# Side-chain swaps in an antibody Fv against human CEACAM5

The target is the Ig-like V-type domain of the human cell adhesion molecule CEACAM5.

Target sequence: KLTIESTPFNVAEGKEVLLLVHNLPQHLFGYSWYKGERVDGNRQIIGYVIGTQQATPGPAYSGREIIYPNASLLIQNIIQNDTGFYTLHVIKSDLVNEEATGQFRVYPEL

Starting Fv, numbered sequentially along each chain: VH: EVQLVQSGAEVKKPGASVKVSCKASGYLSSFDMMHWVRQAPGQGLEWIGGIFIFDGETKYRQKFQGRVTMTADTSTSTVYMELSSLRSEDTAVYYCARRHLLPSPEVSPDEKFVWGQGTLVTVSS VL: DVQVTQSPSSLSASVGDRVTITCRSSQSLLQPSGVNALSWYLHKPGKAPQLLIYEASNRASGVPDRFSGSGSGTDFTLTISSLQPEDFATYYCMQHYRLPYTFGQGTKVEIK

The two are predicted to dock like this:
């Protein structure tokens, strides 16, 4: 089952967090990350079509996100507003959708 | 707000081929897949296959495999469906339909599927 | 392949009647998002299929309030609360959960 692991779950402001993807299905059309617990195009961070090997920023893209070939999302220079949920939406080549949601919490530096 | 305009009606003899075009009013996104659906007289709607716009890869329903070819010309935003070795049972109205695959801000949920007006293909001796 | 089956195949009704059409899928159409990959279309000869209901229960833009959709998983219903003269058509459910996309066999609605 597709799952998201946040590493770390509690992240210091100014540091980074990896939303690590487990069990990414094979034979993908593409995938996209969204801020929040659900897929909402107005909160899209980054979309990726496998065949083009291009990432397309969405309205929630901040310039601090890096997407990896396994769909994992690294967010650098974490700010307080980054706290919350992140949803990965995956489309397989037969057009079946899969989704998973991860989260992390930001705490201030001392 | 995307519109699909298809080529005009065709009359063909058994054994011939037909090529139907479908032009989008704008450009087709790499997130789009163009589908073809038909309806024979007195029958329901039937999915024939589709083509991914970004690379031209096709998916065909098994019964049409070997007789159907779909192509895309992204410079003109036009997709084609060619059906060969026509039989009388291929008489139908053929529709193209665009599906936008990834949720994104530029396509609302009720605009995921946009349909062309249909093309009547008649196969008669 | 996912099969969808409509009932009834046809019906006769008068203007003002409530009409109910059902669609049953051979497997669940519920996506991980909680959204069902089922649409309802109105189709008249010589016209493109017209989207009425998307995601099982949401009315498409410009579709009158008399059309409503319900259901989840494998069982879905289209309801026309007060049939109007322009509603004579064949109605189709379509699953778009996975390829190949499939349609119900259609329900022809005729006026008495």
């Amino acid at each position: 089952k597709l799952t998201i692991e946040s590493t770390p779950f509690n992240v210091a402001e100014g540091k980074e967090v990896l939303l690590l993807v487990h069990n990414l299905p094979q034979h993908l059309f593409g995938y996209s990350w969204y801020k929040g617990e659900r897929v909402d195009g107005n909160r899209q961070i980054i979309g990726y079509v496998i065949g083009t090997q291009q990432a397309t920023p969405g309205p929630a893209y901040s310039g601090r996100e890096i997407i990896y070939p396994n769909a994992s999302l690294l967010i650098q220079n974490i700010i307080q507003n980054d706290t919350g949920f992140y949803t990965l939406h995956v489309i397989k080549s037969d057009l079946v959708n899969e989704e998973a949601t991860g989260q992390f919490r930001v705490y201030p530096e001392l | 707000e995307v519109q699909l305009v298809q080529s005009g009606a065709e009359v063909k003899k058994p054994g011939a081929s037909v090529k139907v075009s479908c032009k989008a009013s704008g450009y087709l996104s790499s997130f789009d897949m163009m589908h073809w659906v038909r309806q024979a007289p007195g029958q329901g709607l039937e999915w024939i296959g589709g083509i991914f716009i970004f690379d031209g890869e096709t998916k065909y329903r098994q019964k049409f495999q070997g007789r159907v070819t779909m192509t895309a010309d992204t410079s003109t935003s036009t997709v084609y469906m060619e059906l060969s070795s026509l039989r009388s049972e291929d008489t139908a109205v053929y529709y193209c339909a665009r599906r936008h695959l990834l949720p994104s801000p530029e396509v609302s949920p009720d605009e995921k599927f946009v349909w062309g007006q249909g093309t009547l293909v008649t196969v008669s001796s | 392949d996912v099969q969808v089956t409509q009932s009834p195949s046809s019906l006769s009704a008068s203007v003002g009647d409530r009409v109910t059409i059902t669609c049953r899928s051979s497997q669940s159409l519920l996506q991980p998002s909680g959204v069902n990959a089922l649409s309802w279309y109105l189709h008249k000869p010589g016209k493109a299929p017209q989207l009425l209901i998307y995601e099982a229960s949401n009315r498409a833009s410009g579709v009158p309030d008399r059309f409503s959709g319900s259901g989840s998983g494998t069982d879905f219903t289209l309801t026309i609360s007060s049939l109007q003269p322009e509603d004579f058509a064949t109605y189709y459910c379509m699953q778009h959960y996975r390829l190949p996309y499939t349609f119900g066999q259609g329900t022809k609605v005729e006026i008495k």

All structures and binding effects described here are predicted by computation, not measured in a laboratory.

## Step 1: VL Gln31Glu/Pro32Val

What happens when glutamate and valine enter CDR-L1 together?

Result: Predicted affinity is essentially unchanged, so the starting design stays. VL Glu31 keeps the glutamine's hydrogen bond to target Asn97 and also rests against it. VL Pro32 lies against target Asn97, Glu98 and Glu99, whereas valine only grazes Glu99. A new hydrogen bond from the VH Pro103 backbone to target Gln44 may help offset that loss.

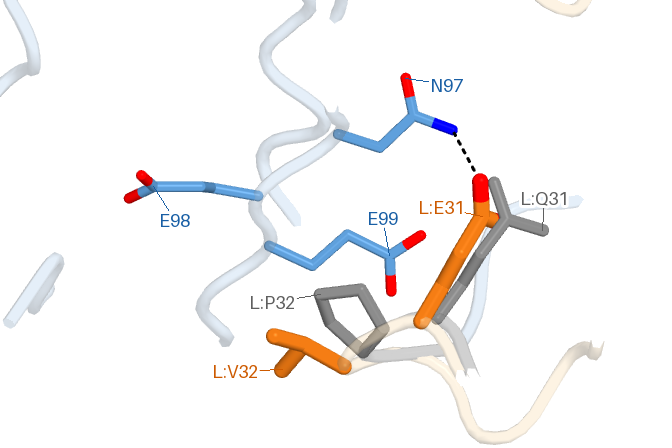
VL Gln31Glu/Pro32Val, with old side chains in gray, new ones in orange, and target Asn97, Glu98 and Glu99 in blue. Here and below, any dashes link polar atoms that lie close in one sampled model; the discussion ignores those that don't recur across predictions.

## Step 2: VL Tyr97Arg

How does arginine compare with tyrosine in CDR-L3?

Result: The modelled interaction gets weaker, and the swap is dropped. Tyrosine rests on target Val96, while arginine only brushes Leu95, Val96 and Asn97, probably a poor match for the nonpolar valine. Despite new hydrogen bonds elsewhere, target Asp94 loses its salt bridge with VL Arg98 and its backbone hydrogen bond with VL Leu99.

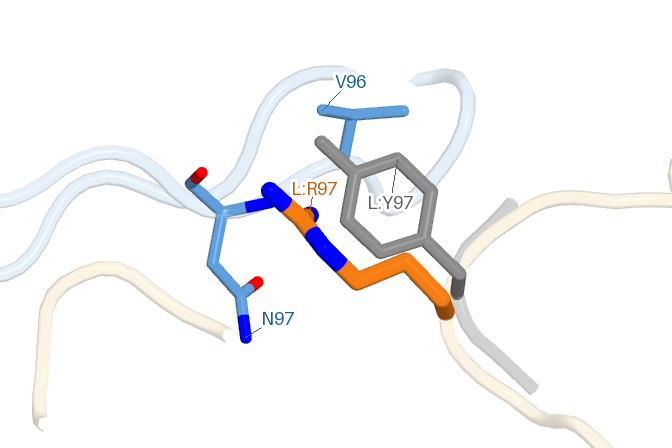
VL Tyr97Arg beside target Val96 and Asn97.

## Step 3: VH Pro105Ala

What does alanine do in place of this CDR-H3 proline?

Result: Little change in affinity is expected, and proline stays. Proline sits against target Gly41 and Pro59; alanine meets Asn42 and Pro59 and forms a backbone hydrogen bond with Gly41. Contacts lost elsewhere may cancel any gain, as VH Phe54 leaves target Val49 and VL Pro32 leaves target Glu98 and Glu99.

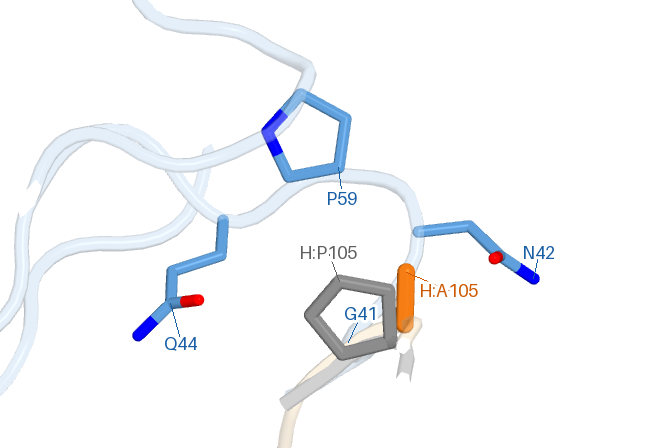
VH Pro105Ala near target Gly41, Asn42, Gln44 and Pro59.

## Step 4: VH Leu101Trp and VL Pro32Tyr

How does the Fv respond to aromatic rings at these CDR-H3 and CDR-L1 positions?

Result: The pair is expected to reduce affinity sharply and is discarded. Beforehand, VH Leu101 lies against target Phe29 and Leu95, and VL Pro32 against target Asn97 through Glu99. The variant cannot be placed reliably on the target, so its contacts are unknown. Crowding by either ring is plausible.

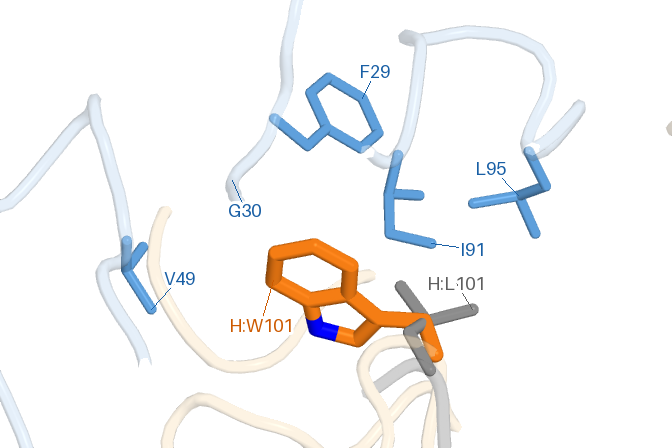
VH Leu101Trp with target Phe29, Val49, Ile91 and Leu95.

## Step 5: VH Ser30Ile/Leu102Phe

What follows from larger nonpolar side chains in CDR-H1 and CDR-H3?

Result: The modelled interaction gets stronger, making this the best design so far. VH Ser30 only skims target Phe29, while isoleucine settles against Val49. VH Phe102 keeps the leucine's contacts with target Tyr31 and Ile91 and adds Phe29, Gly30, Ser32 and His89, although VH Pro105 loses target Gly41. Both swaps probably bury more nonpolar surface, and their shares cannot be separated.

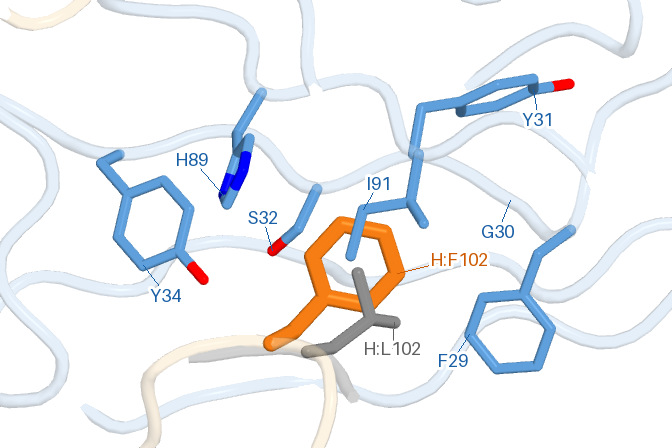
VH Leu102Phe among target Phe29, Tyr31, Ser32, His89 and Ile91.

## Step 6: VL Gln31Thr/Tyr97Val/Arg98Phe

What is the effect of changing CDR-L1 and CDR-L3 at once?

Result: Predicted affinity falls steeply, and none of the swaps is kept. The original residues supply a hydrogen bond to target Asn97, packing against Val96 and a salt bridge with Asp94. No dependable bound structure emerges to show what replaces them, though phenylalanine cannot form a salt bridge.

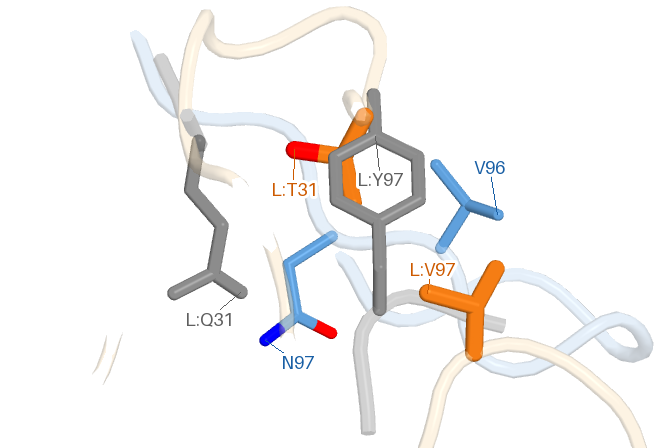
VL Gln31Thr/Tyr97Val beside target Val96 and Asn97.

## Step 7: VH Pro105Gln

How does a longer, polar side chain fare at this CDR-H3 position?

Result: The modelled interaction holds about steady, so proline remains. Glutamine rests on target Pro59 just as proline does, which suggests a tolerant position. Added contacts of VH Ile30 with target Gln54 and VH Pro103 with target His89 bring no evident benefit.

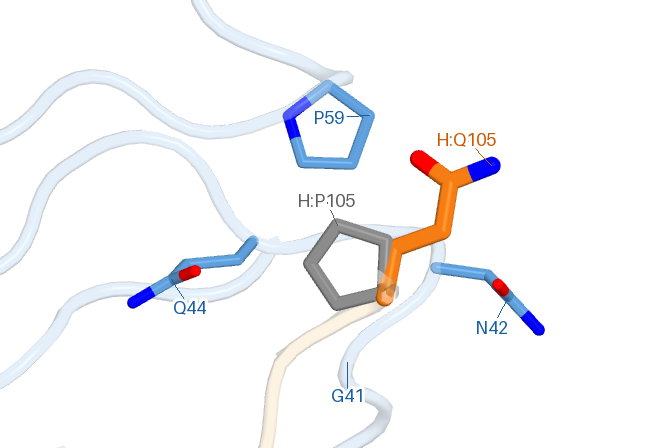
VH Pro105Gln near target Gly41, Asn42, Gln44 and Pro59.

## Step 8: VH Leu101Asp and VL Pro32Ser

What if these two positions take small polar residues?

Result: The modelled interaction gets much weaker, and the pair is set aside. VH Leu101 starts out against target Phe29 and Leu95, and VL Pro32 against target Asn97 and Glu99; the variant's placement is too uncertain to compare. Burying aspartate's charge in a nonpolar patch is a likely cost, but serine may contribute too.

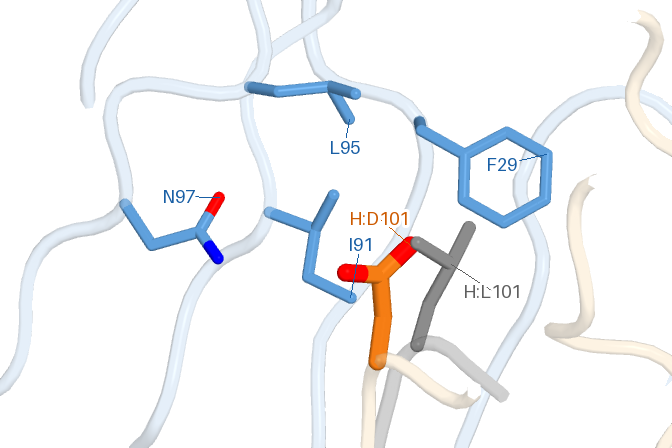
VH Leu101Asp with target Phe29, Ile91, Leu95 and Asn97.

## Step 9: VH Phe54Gly and VL Pro32Val

What comes of glycine in CDR-H2 alongside valine in CDR-L1?

Result: Together they are expected to enhance affinity, and both carry forward. VH Phe54 lies on target Phe29, Val49 and Thr52, whereas glycine only grazes Val49, Thr52 and Gln54. Neighbouring VH Asp55 gains contact with target Gly51, and VL Val32 trades target Asn97 for Glu98 while keeping Glu99. These contacts do not clearly explain the gain, though glycine may let CDR-H2 settle differently.

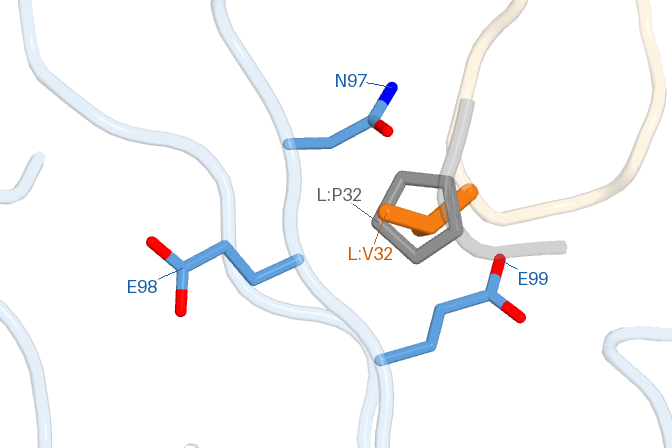
VL Pro32Val beside target Asn97, Glu98 and Glu99.

## Step 10: VH Arg99His/Pro105Ala and VL Val32Pro

How do two CDR-H3 swaps combine with proline's return to CDR-L1?

Result: Predicted affinity rises, giving a new best design so far. VH His99, like the arginine, only brushes target Leu95. VH Ala105 exchanges packing against target Gly41 and Pro59 for a backbone hydrogen bond with Gly41, plausibly through the amide hydrogen that proline lacks. VL position 32 shifts from target Glu98 and Glu99 to Asn97. Alanine alone is neutral in step 3, so the credit stays with the combination.

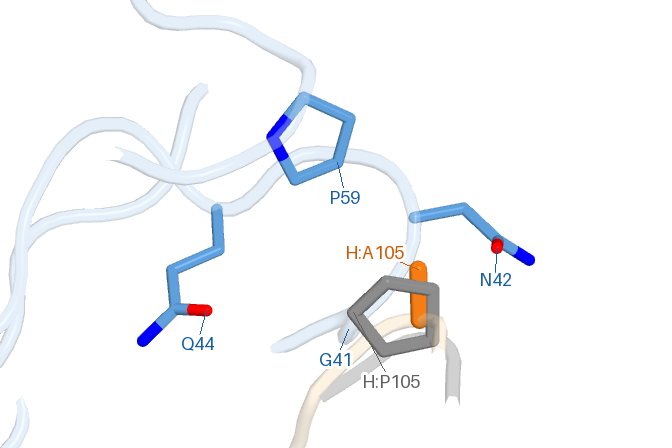
VH Pro105Ala with target Gly41, Asn42, Gln44 and Pro59.

## Step 11: VL Pro32Val/Tyr97Arg

What do valine and arginine do together in this background?

Result: They are expected to reduce affinity and are not retained. VL Val32 gives up the proline's contact with target Asn97 and finds no lasting partner. VL Arg97 only skims target Leu95 through Asn97, where tyrosine rests on Val96. As in step 2, the salt bridge from VL Arg98 to target Asp94 disappears, making the new arginine a likely contributor.

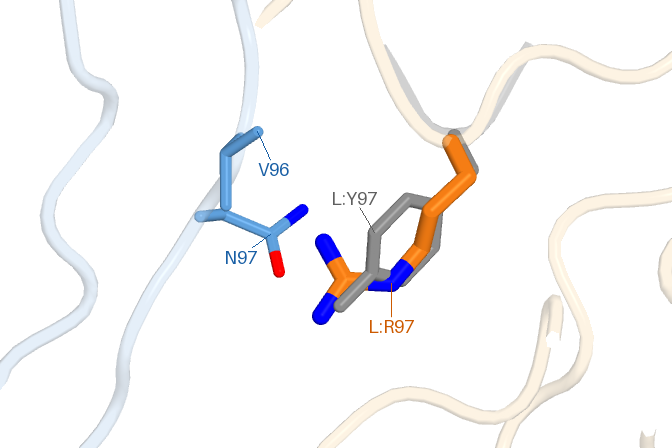
VL Tyr97Arg near target Val96 and Asn97.

## Step 12: VH Phe102Leu/Ser104Thr

What happens when CDR-H3 takes back its leucine, with threonine nearby?

Result: The modelled interaction weakens, leaving the best design so far unchanged. VH Leu102 still reaches target Phe29, Tyr31 and Ile91 but loses Gly30, Ser32 and His89. VH Thr104, like serine, hardly meets target Gly41 and Gln44. The missing ring is a likely cause, though it is not isolated: VH Phe31 also loses target Gly47, and VL Arg98 comes near the like-charged target Lys92.

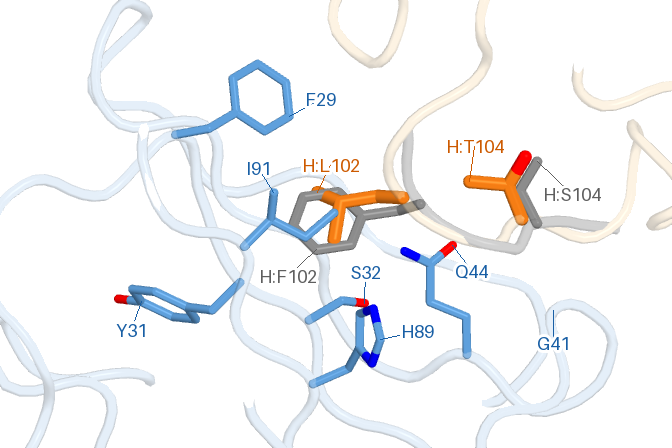
VH Phe102Leu/Ser104Thr among target Phe29, Tyr31, Ser32, Gly41, Gln44, His89 and Ile91.

## Step 13: VL Pro32Val/Val35Lys/Tyr97Arg

How does the pair from step 11 fare with a lysine added in CDR-L1?

Result: Predicted affinity drops below that of the best design so far, and the swaps are left out. VL position 35 makes no stable target contact as valine or lysine. VL Val32 loses target Asn97 and only grazes Glu99, while VL Arg97 again lacks the tyrosine's fit against target Val96. Despite some new VH contacts, target Asp94 loses its salt bridge and backbone hydrogen bond to CDR-L3, echoing step 2.

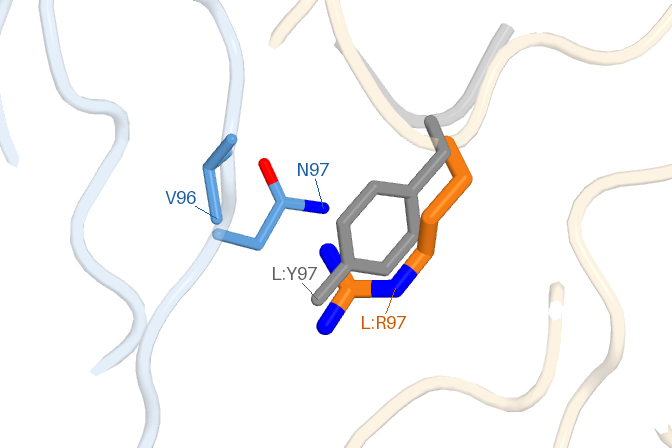
VL Tyr97Arg alongside target Val96 and Asn97.

## Step 14: VL Tyr101Leu

How does leucine compare with tyrosine near the end of CDR-L3?

Result: The swap is expected to enhance affinity slightly and is kept. Tyrosine rests against target Leu95, while leucine scarcely reaches it, so the contacts do not account for this small gain.

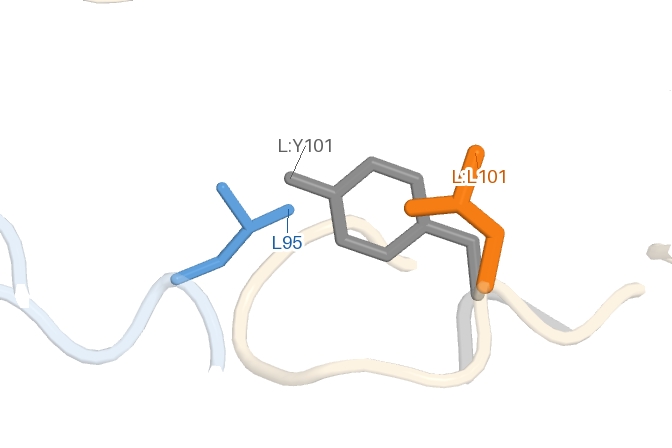
VL Tyr101Leu beside target Leu95.

## The final design

The best design overall is that of step 14, carrying VH Ser30Ile/Phe54Gly/Arg99His/Leu102Phe/Pro105Ala and VL Tyr101Leu. Its modelled interaction is far stronger than that of the start, and its interface is predicted with confidence.

Final Fv: VH: EVQLVQSGAEVKKPGASVKVSCKASGYLSIFDMMHWVRQAPGQGLEWIGGIFIGDGETKYRQKFQGRVTMTADTSTSTVYMELSSLRSEDTAVYYCARHHLFPSAEVSPDEKFVWGQGTLVTVSS VL: DVQVTQSPSSLSASVGDRVTITCRSSQSLLQPSGVNALSWYLHKPGKAPQLLIYEASNRASGVPDRFSGSGSGTDFTLTISSLQPEDFATYYCMQHYRLPLTFGQGTKVEIK

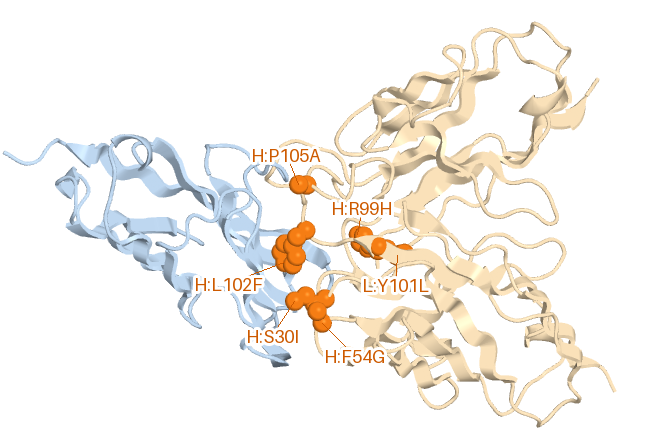
The final complex, with the target in pale blue, the Fv in pale orange and side chains that differ from the start as orange spheres.

## What does this target want from a binder?

The predictions favor nonpolar cover over target Phe29, Val49, Ile91 and Leu95. VH Ile30, Phe31 and Phe52 gather around target Val49, VH Leu101 spans the other three, and the aromatic VH Phe102 covers target Gly30 through Ser32, His89 and Ile91. Bulk is not needed everywhere, since glycine serves at VH 54 and leucine at VL 101.

They also favor polar anchors around this patch. Target Asp94 pairs with the positive VL Arg98 and the VL Leu99 backbone, while the ring of VL Tyr97 rests on target Val96. VL Gln31 hydrogen-bonds to target Asn97, and the backbones of VH Pro103 and Ala105 to target Tyr34 and Gly41, respectively.

The clearest thing to avoid is arginine at VL 97, since every variant carrying it loses the salt bridge and some predicted affinity. The largest predicted losses come from replacing VL Gln31, Tyr97 and Arg98 together, and from tryptophan or aspartate at VH 101, each tried only alongside a swap at VL 32.